Researcher: The target is a DUF2605 domain-containing protein from an unclassified Spirulina, and the binder is a nanobody, numbered sequentially along its chain.

Target: MRSPEPSELVPALLEPLLDDFLYWFGQSIDRLETAPLAFMDAAEQQQLLQSIQTAVQEVRSAKALLQATGVGVAPETLATWHHWVMQGWHVAQQQRSAESASGDDNIQQQ

Starting nanobody: QVQLVESGGGLVQAGGSLRLSCAASGITISTALMGWYRQAPGKERELVAGIYVIVGLTYYADSVKGRFTISRDNAKNTVYLQMNSLKPEDTAVYYCAALDRRSERPDYWGQGTQVTVSS

This is the structural model for those sequences.
């Protein structure tokens, strides 16, 4: 048997992964909704927020389908969600850098 | 106590290659999102590559796609960045970073390793 691709993961492994996406997306949405970010154009911030909100709906639908039928998620779809997680993480870093102009890059964000 | 220790930086001619390593302790990388960022003088920190280790999903910035490869060795609790076809524009301090939901909180950062690409 070949090494599993992400879309070939057993439901027990895939469901926690979908929960991780929802968690990280939630953090990013909270950040993007709280206030305009000085380092982003307002239109770019709104577009990113909408993309991540759409991804949340997609993950929720995939989780419901997995639970009801056992059907998995295509690898390119998982890669797209991973891309949005990375973009959200990057925004968090930009925010911390902007807030820590005096050089404390290890400030925690919730 | 989480520590991320980068190594493998140095001076290399354009077109050359380097392999960066990030040895992690205090967390298990297999449950983490691991990433490489870089920062050139006078520029903002840039996300270069990432890997969701447990499933092997990878991410690359457009500027490095096809030239850089992120990988991991779970047994050594280490991630790597293989950098090929290096350009002077790749000159920067490279940072390893980790995000792990199980630790509830903060991303973690290494101290960085200098990569200098000469013409």
């Amino acid at each position: 048997m070949r090494s599993p691709e992400p879309s070939e993961l057993v439901p027990a492994l895939l469901e926690p992964l979908l929960d991780d996406f929802l968690y990280w997306f939630g953090q990013s949405i909270d950040r993007l909704e709280t206030a305009p970010l000085a380092f982003m154009d307002a239109a770019e911030q709104q577009q990113l927020l909408q993309s991540i909100q759409t991804a949340v709906q997609e993950v929720r639908s995939a989780k419901a389908l997995l639970q009801a039928t056992g059907v998995g998620v295509a690898p390119e779809t998982l890669a797209t969600w991973h891309h949005w997680v990375m973009q959200g993480w990057h925004v968090a870093q930009q925010q911390r850098s902007a807030e820590s102009a005096s050089g404390d890059d290890n400030i925690q964000q919730q | 106590q989480v520590q991320l220790v980068e190594s493998g930086g140095g001076l290399v001619q354009a077109g050359g290659s380097l392999r960066l390593s990030c040895a992690a302790s205090g967390i298990t990388i297999s449950t983490a999102l691991m990433g490489w960022y870089r920062q050139a003088p006078g520029k903002e920190r840039e996300l270069v590559a990432g890997i969701y280790v447990i499933v092997g999903l990878t991410y690359y910035a457009d500027s490095v796609k096809g030239r850089f490869t992120i990988s991991r060795d779970n047994a050594k609790n280490t991630v790597y960045l293989q950098m090929n076809s290096l350009k002077p524009e790749d000159t920067a301090v490279y940072y390893c970073a980790a995000l792990d939901r199980r630790s509830e909180r903060p991303d973690y950062w290494g101290q960085g390793t200098q990569v200098t690409v000469s013409s």

How does it sit?

Modeller: It lies across a helical surface. Structures and binding effects alike are computed here, not measured. In CDR1, L33 meets the target's W24, H82 and V85. In CDR2, Y52, V55 and L57 cover a patch including the target's L17, F21 and L78, while Y59 rests against the target's H83 and M86. In CDR3, R101 and R102 form salt bridges with the target's D20, as D107 does with the target's R96. Framework residues Y37, L47 and W109 extend the interface towards the target's H90 and Q93.

Researcher: What does the mutation Y52→F do in CDR2?

Modeller: The candidate ranks far lower. Y52 touches the target's L17, F21 and W24 and hydrogen-bonds to its D20. Phenylalanine lacks the hydroxyl for that bond, which may matter in this design, but the pose is too uncertain to tell.

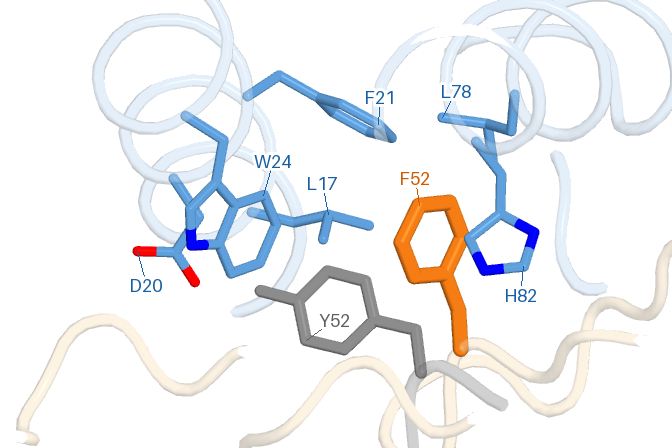
Y52→F near the target's L17, D20, F21 and W24, with the old side chain gray, the new one orange and target residues blue. These views use one predicted model apiece and draw its polar contacts as dashes; a bond that most other predictions lack is treated as absent in the text.

Researcher: And Y59→L, also in CDR2?

Modeller: Predicted affinity decreases sharply. Tyrosine lies against the target's H83 and M86 and hydrogen-bonds to its Q87; leucine keeps only H83. The binder's Y37, L47 and L57 lose contacts too. A short aliphatic chain apparently cannot cover this surface.

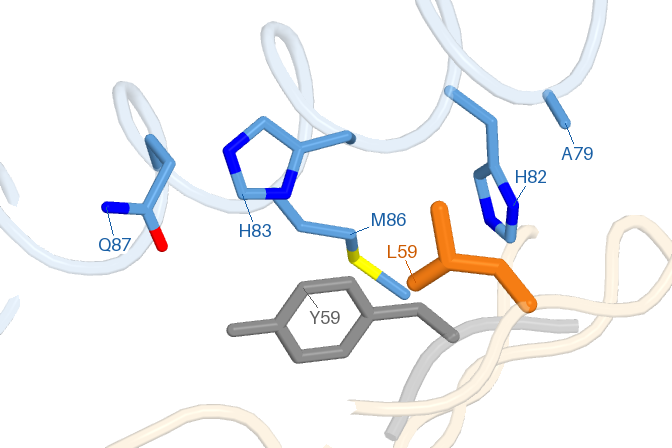
Y59→L beside the target's H83, M86 and Q87.

Researcher: What about Y59→H?

Modeller: It ranks lower. Histidine retains the target's H83 and M86 but misses Q87, and the binder's R102 loses its salt bridge. A small ring seems only a partial substitute for tyrosine.

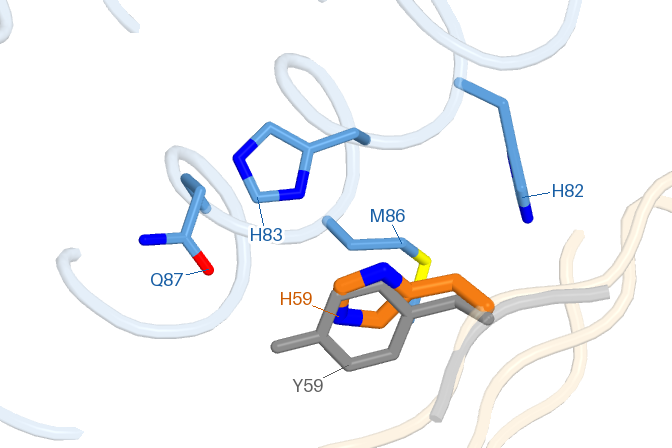
Y59→H with the target's H83, M86 and Q87.

Researcher: Take Y52→W and Y59→V in CDR2, with D107→L in CDR3.

Modeller: The candidate ranks far worse and has no reliable placement. Position 52 grows, 59 loses its ring, and 107 loses the charge that pairs with the target's R96. Any of these could contribute.

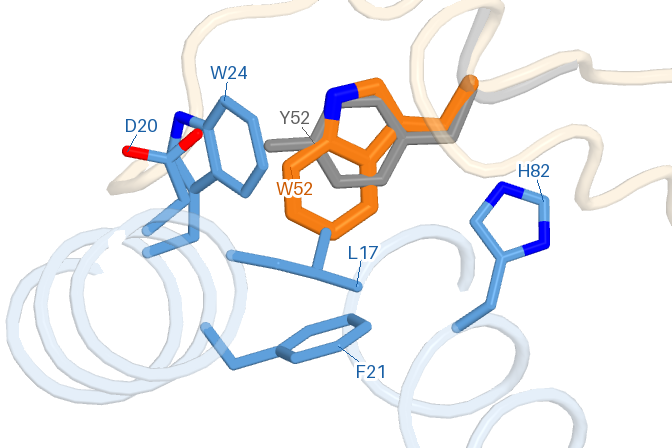
Y52→W, laid onto the earlier design's pose, near the target's L17, D20, F21 and W24.

Researcher: How about L33→V in CDR1, with A97→L and R101→A in CDR3?

Modeller: The modelled interface deteriorates badly. V33 only grazes the target, giving up leucine's packing. L97 adds the target's Q93 to its W89 contact. A101 stays against the target's D20, Y23 and W24 but cannot form a salt bridge. The losses plausibly outweigh the gain, though their shares are unknown.

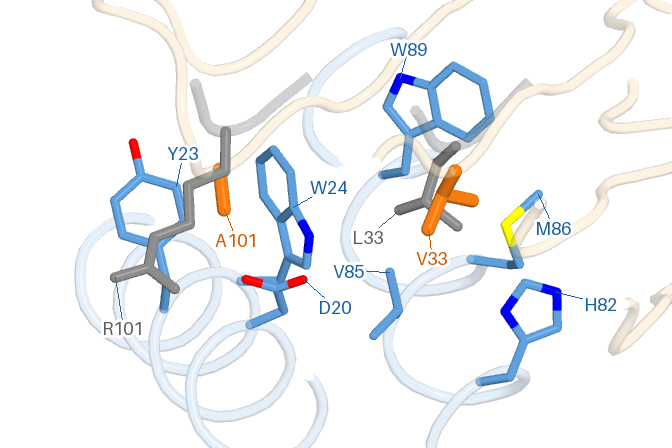
R101→A and L33→V with the target's D20, Y23, W24, H82 and V85.

Researcher: What happens with Y59→W?

Modeller: It ranks higher and becomes the running best. Tryptophan keeps the target's H83 and M86, adds H82, and hydrogen-bonds to H83 instead of Q87. The binder's Y52 and R102 lose their polar links to the target's D20, yet the broader ring seems to compensate. That fits the poorer results with leucine and histidine.

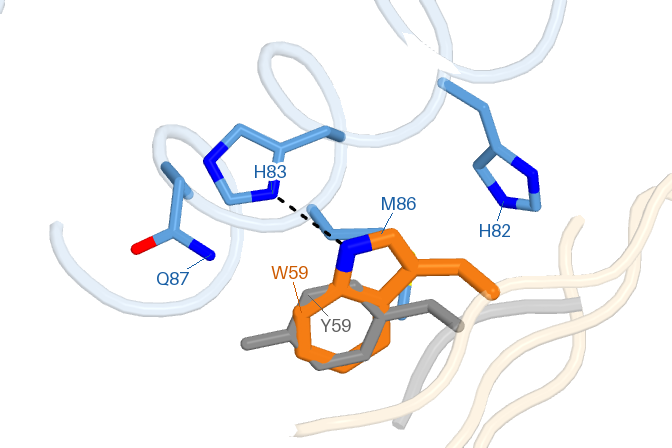
Y59→W among the target's H82, H83, M86 and Q87.

Researcher: With W59 in place, what does G35→N do in CDR1?

Modeller: Predicted affinity decreases greatly. Glycine just brushes the target's W89, and asparagine makes no lasting contact. The pose moves, and the binder's Y52 leaves the target's D20, F21 and H82. There may be little room for a side chain here.

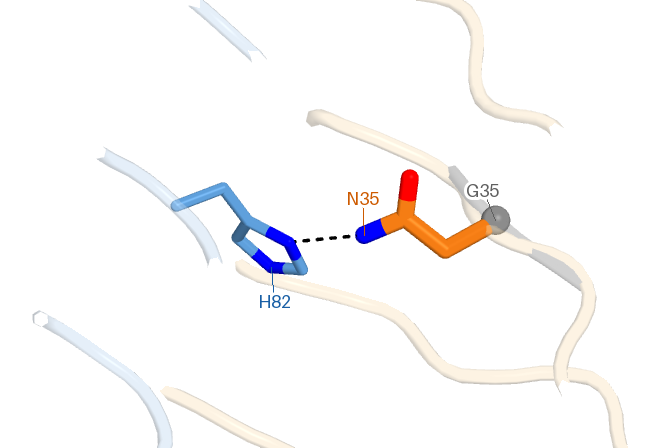
G35→N near the target's H82, with the old binder laid onto the new pose.

Researcher: And A97→K, R101→L and D107→S, all in CDR3?

Modeller: This candidate ranks far lower, without a dependable pose. The mutations remove the charges that pair with the target's D20 and R96 and put lysine where alanine meets the target's W89. Each is a plausible cost, but none is isolated.

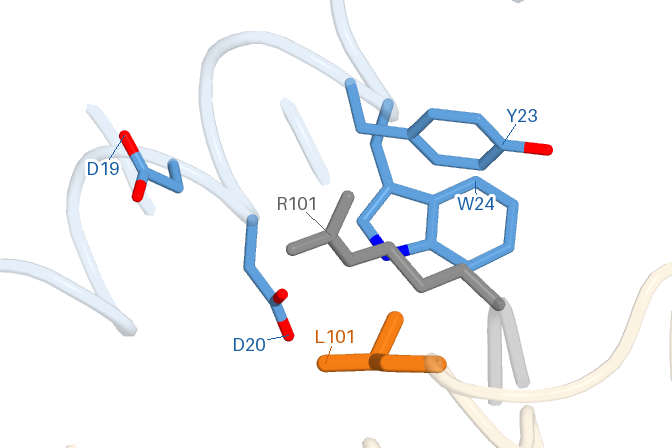
R101→L, laid onto the earlier design's pose, near the target's D19, D20, Y23 and W24.

Researcher: What about P106→R in CDR3?

Modeller: It ranks much worse. Proline rests against the target's R96, whereas arginine hardly reaches it, and the binder's L33 and Y52 lose the target's H82. Repulsion between the arginines may outweigh the hydrogen bonds gained elsewhere.

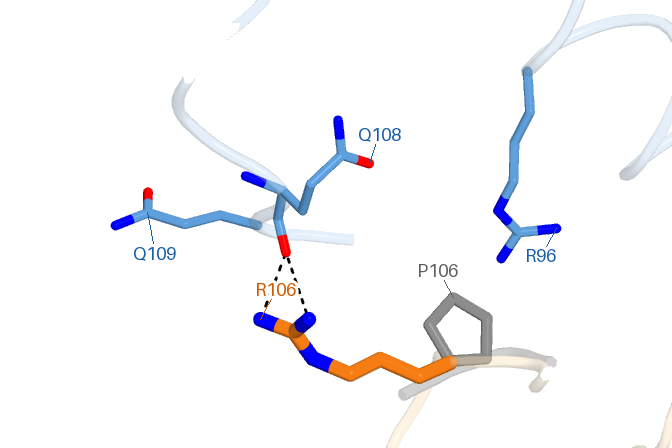
P106→R near the target's R96, Q108 and Q109.

Researcher: How does L57→F fare in CDR2?

Modeller: The modelled interface deteriorates. Phenylalanine keeps the target's L78 and H82 and reaches its P6, but the binder shifts. Despite gains elsewhere, L33 and W59 lose the target's H82, and V55 loses the target's L17. The extra bulk may displace its neighbours.

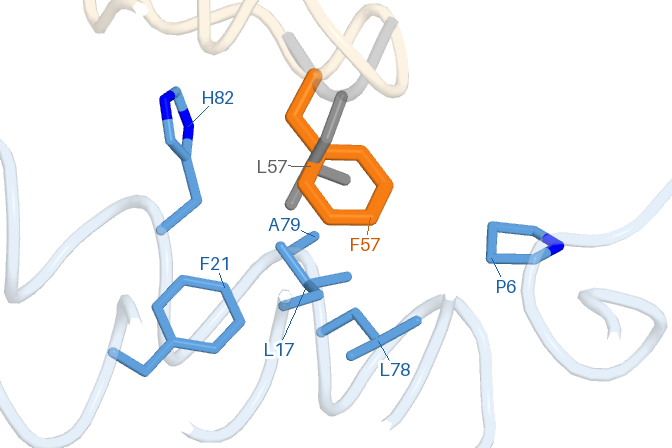
L57→F with the target's P6, L78 and H82.

Researcher: Consider G35→V in CDR1, G50→V in CDR2 and D107→W in CDR3.

Modeller: Predicted affinity decreases steeply, and the placement is uncertain. Both glycines skim the target, G35 at W89 and G50 at H82 and M86, so valines might crowd the interface. Tryptophan also cannot form the salt bridge to the target's R96. The causes remain entangled.

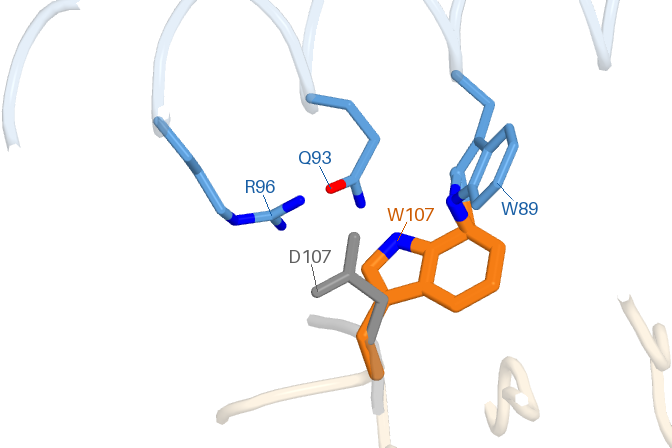
D107→W beside the target's W89, Q93 and R96.

Researcher: What about Y52→F in CDR2, together with P106→Y and D107→E in CDR3?

Modeller: The candidate ranks better, and all three mutations enter the running best. F52 keeps the target's L17, F21 and H82 and trades D20 for the hydrophobic V85. Y106 gives up the target's R96 and makes only glancing contacts. The longer E107 keeps the R96 salt bridge and W89 hydrogen bond and adds a bond to the target's Q93. Y52→F fares badly in the starting design, but with W59 present the tyrosine's hydrogen bond is already gone, perhaps making its hydroxyl expendable. This candidate alone cannot assign the credit.

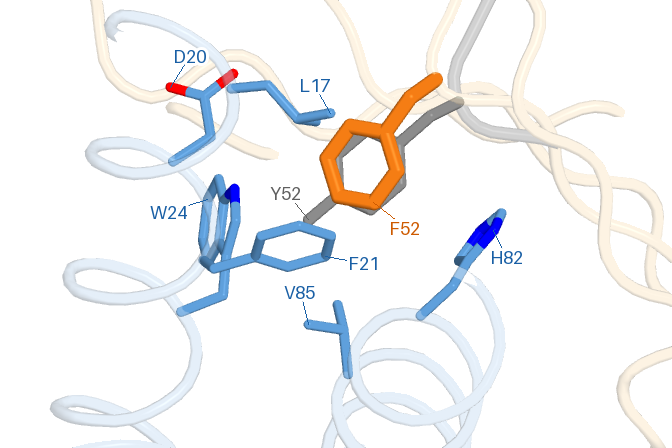
Y52→F among the target's L17, D20, F21, H82 and V85.

Researcher: And G56→N in CDR2?

Modeller: It ranks about the same, so glycine stays. Neither residue holds a persistent contact with the target, which probably explains the tolerance.

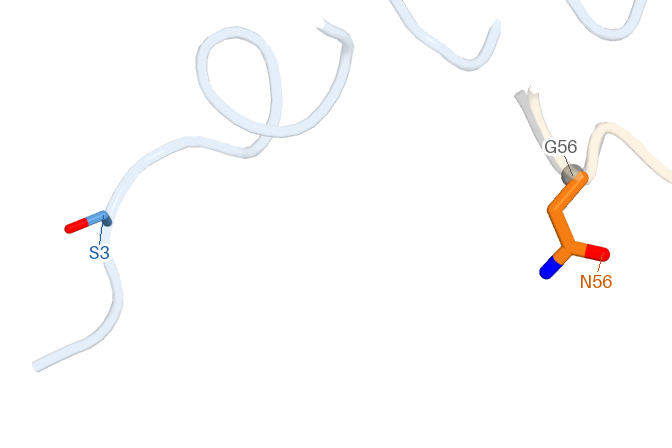
G56→N with the target's S3.

Researcher: What do V55→L in CDR2 and D100→N and R101→T in CDR3 do together?

Modeller: Predicted affinity decreases. L55 adds the target's F21 to its L17 contact, while N100 loses a faint touch on the target's W24. T101 keeps the target's Y23 and W24 but replaces the D20 salt bridge with a hydrogen bond. That weaker pairing may contribute, though CDR2 contacts also rearrange.

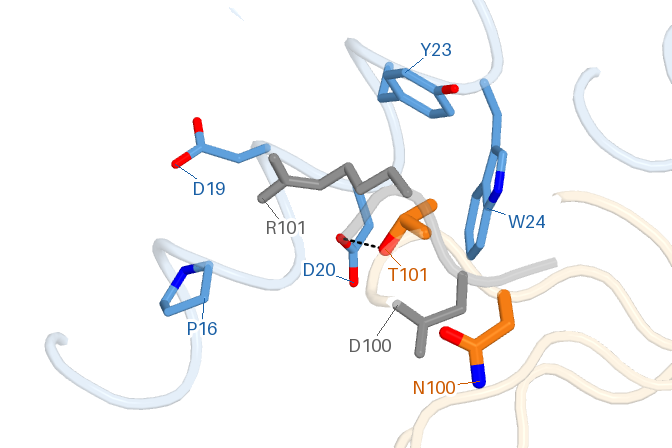
R101→T and D100→N near the target's D19, D20, Y23 and W24.

Researcher: How about I51→H in CDR2?

Modeller: It ranks far lower. Both residues only graze the target's H82, so direct contact does not explain it. The binder's F52, V55 and W59 lose contacts while L33 gains some, suggesting that isoleucine supports the shape of CDR2.

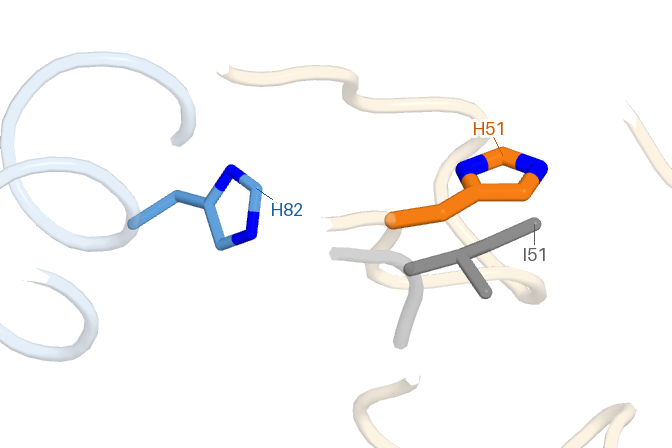
I51→H near the target's H82.

Researcher: Take I51→L and F52→Y in CDR2, with L99→F in CDR3.

Modeller: The modelled interface deteriorates markedly. L51 remains marginal to the interface. Y52 hydrogen-bonds to the target's D20 but loses its H82 and V85. F99 keeps the target's W89 but loses W24, so the ring may fit between those tryptophans less well than leucine does.

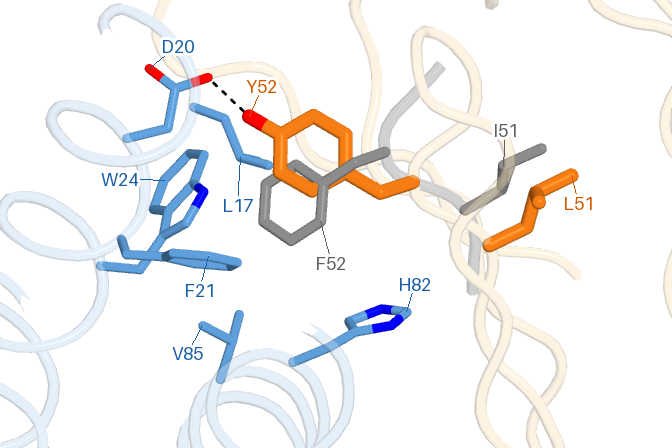
F52→Y and I51→L with the target's L17, D20, F21, H82 and V85.

Researcher: And F52→Y alone?

Modeller: It ranks worse. Tyrosine gains the hydrogen bond to the target's D20 but loses V85, and the binder's W59 loses the target's H82. This isolates a preference for phenylalanine in the current design, probably through better packing. The larger drop in the previous candidate suggests an added cost from I51→L, L99→F or both.

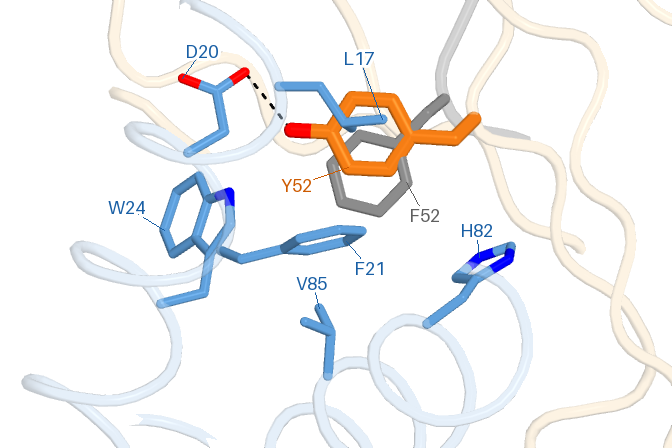
F52→Y beside the target's D20, F21, H82 and V85.

Researcher: What happens with W59→Y?

Modeller: Predicted affinity decreases substantially. Tyrosine recovers the hydrogen bond to the target's Q87 but gives up the H82 contact and the bond to H83. The binder's F52 and V55 lose packing as well, so tryptophan seems to help seat its CDR2 neighbours.

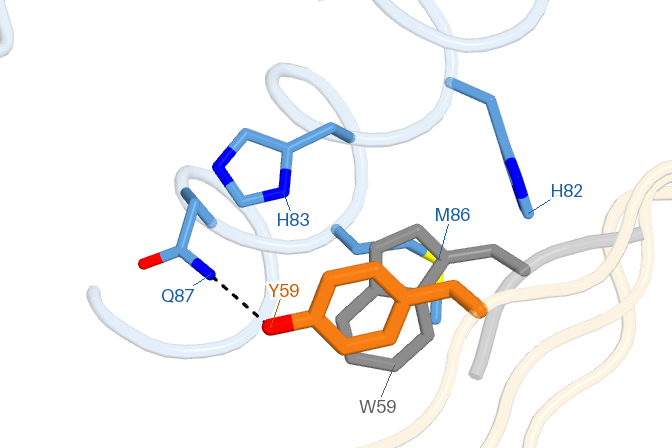
W59→Y with the target's H82, H83, M86 and Q87.

Researcher: And I54→R in CDR2?

Modeller: It ranks higher and becomes the running best. Isoleucine touches the target's L13; arginine keeps that and reaches its P16. No salt bridge appears, so the gain may come from the long side chain lying along the helix.

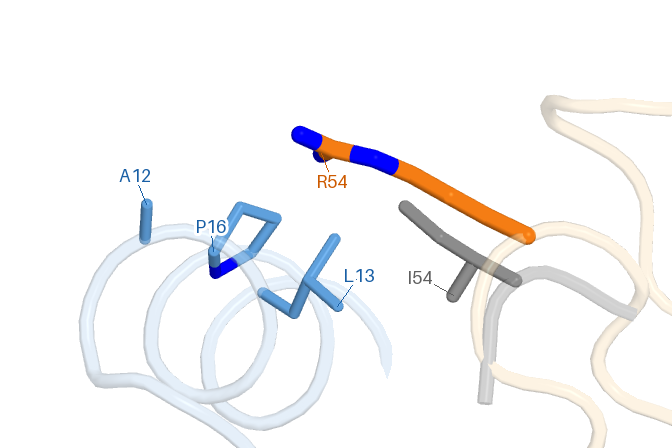
I54→R near the target's A12, L13 and P16.

Researcher: Which design is best overall?

Modeller: That candidate, carrying Y52→F, I54→R, Y59→W, P106→Y and D107→E. It ranks far higher than the start, and its interface is predicted with confidence.

Final nanobody: QVQLVESGGGLVQAGGSLRLSCAASGITISTALMGWYRQAPGKERELVAGIFVRVGLTWYADSVKGRFTISRDNAKNTVYLQMNSLKPEDTAVYYCAALDRRSERYEYWGQGTQVTVSS

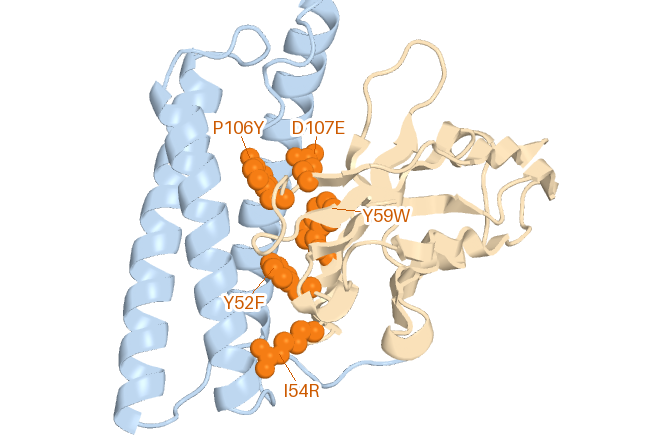
The whole final complex, with the target pale blue, the binder pale orange and side chains that differ from the start as orange spheres.

Researcher: What does this target want from a binder?

Modeller: The predictions favor broad, closely fitted packing flanked by salt bridges. Binder position 59 needs a large aromatic, best tryptophan, against the target's H82, H83 and M86. Position 52 needs a ring over the target's L17 and F21: tyrosine in the starting design, phenylalanine alongside W59, Y106 and E107. Arginine at 54 suits the target's L13 and P16, and leucine does better than phenylalanine at 57.

The best design also keeps L33, Y37, A97 and L99 around the target's W89, R101 opposite the target's D20, and an acid at 107 opposite the target's R96. Candidates that remove either charge all rank lower, though each carries other mutations too.

The predictions argue against smaller residues at 59, histidine at 51, arginine at 106, and filling the space left by G35 or, less certainly, G50. They also caution against adding a hydrogen bond at the expense of the surrounding packing.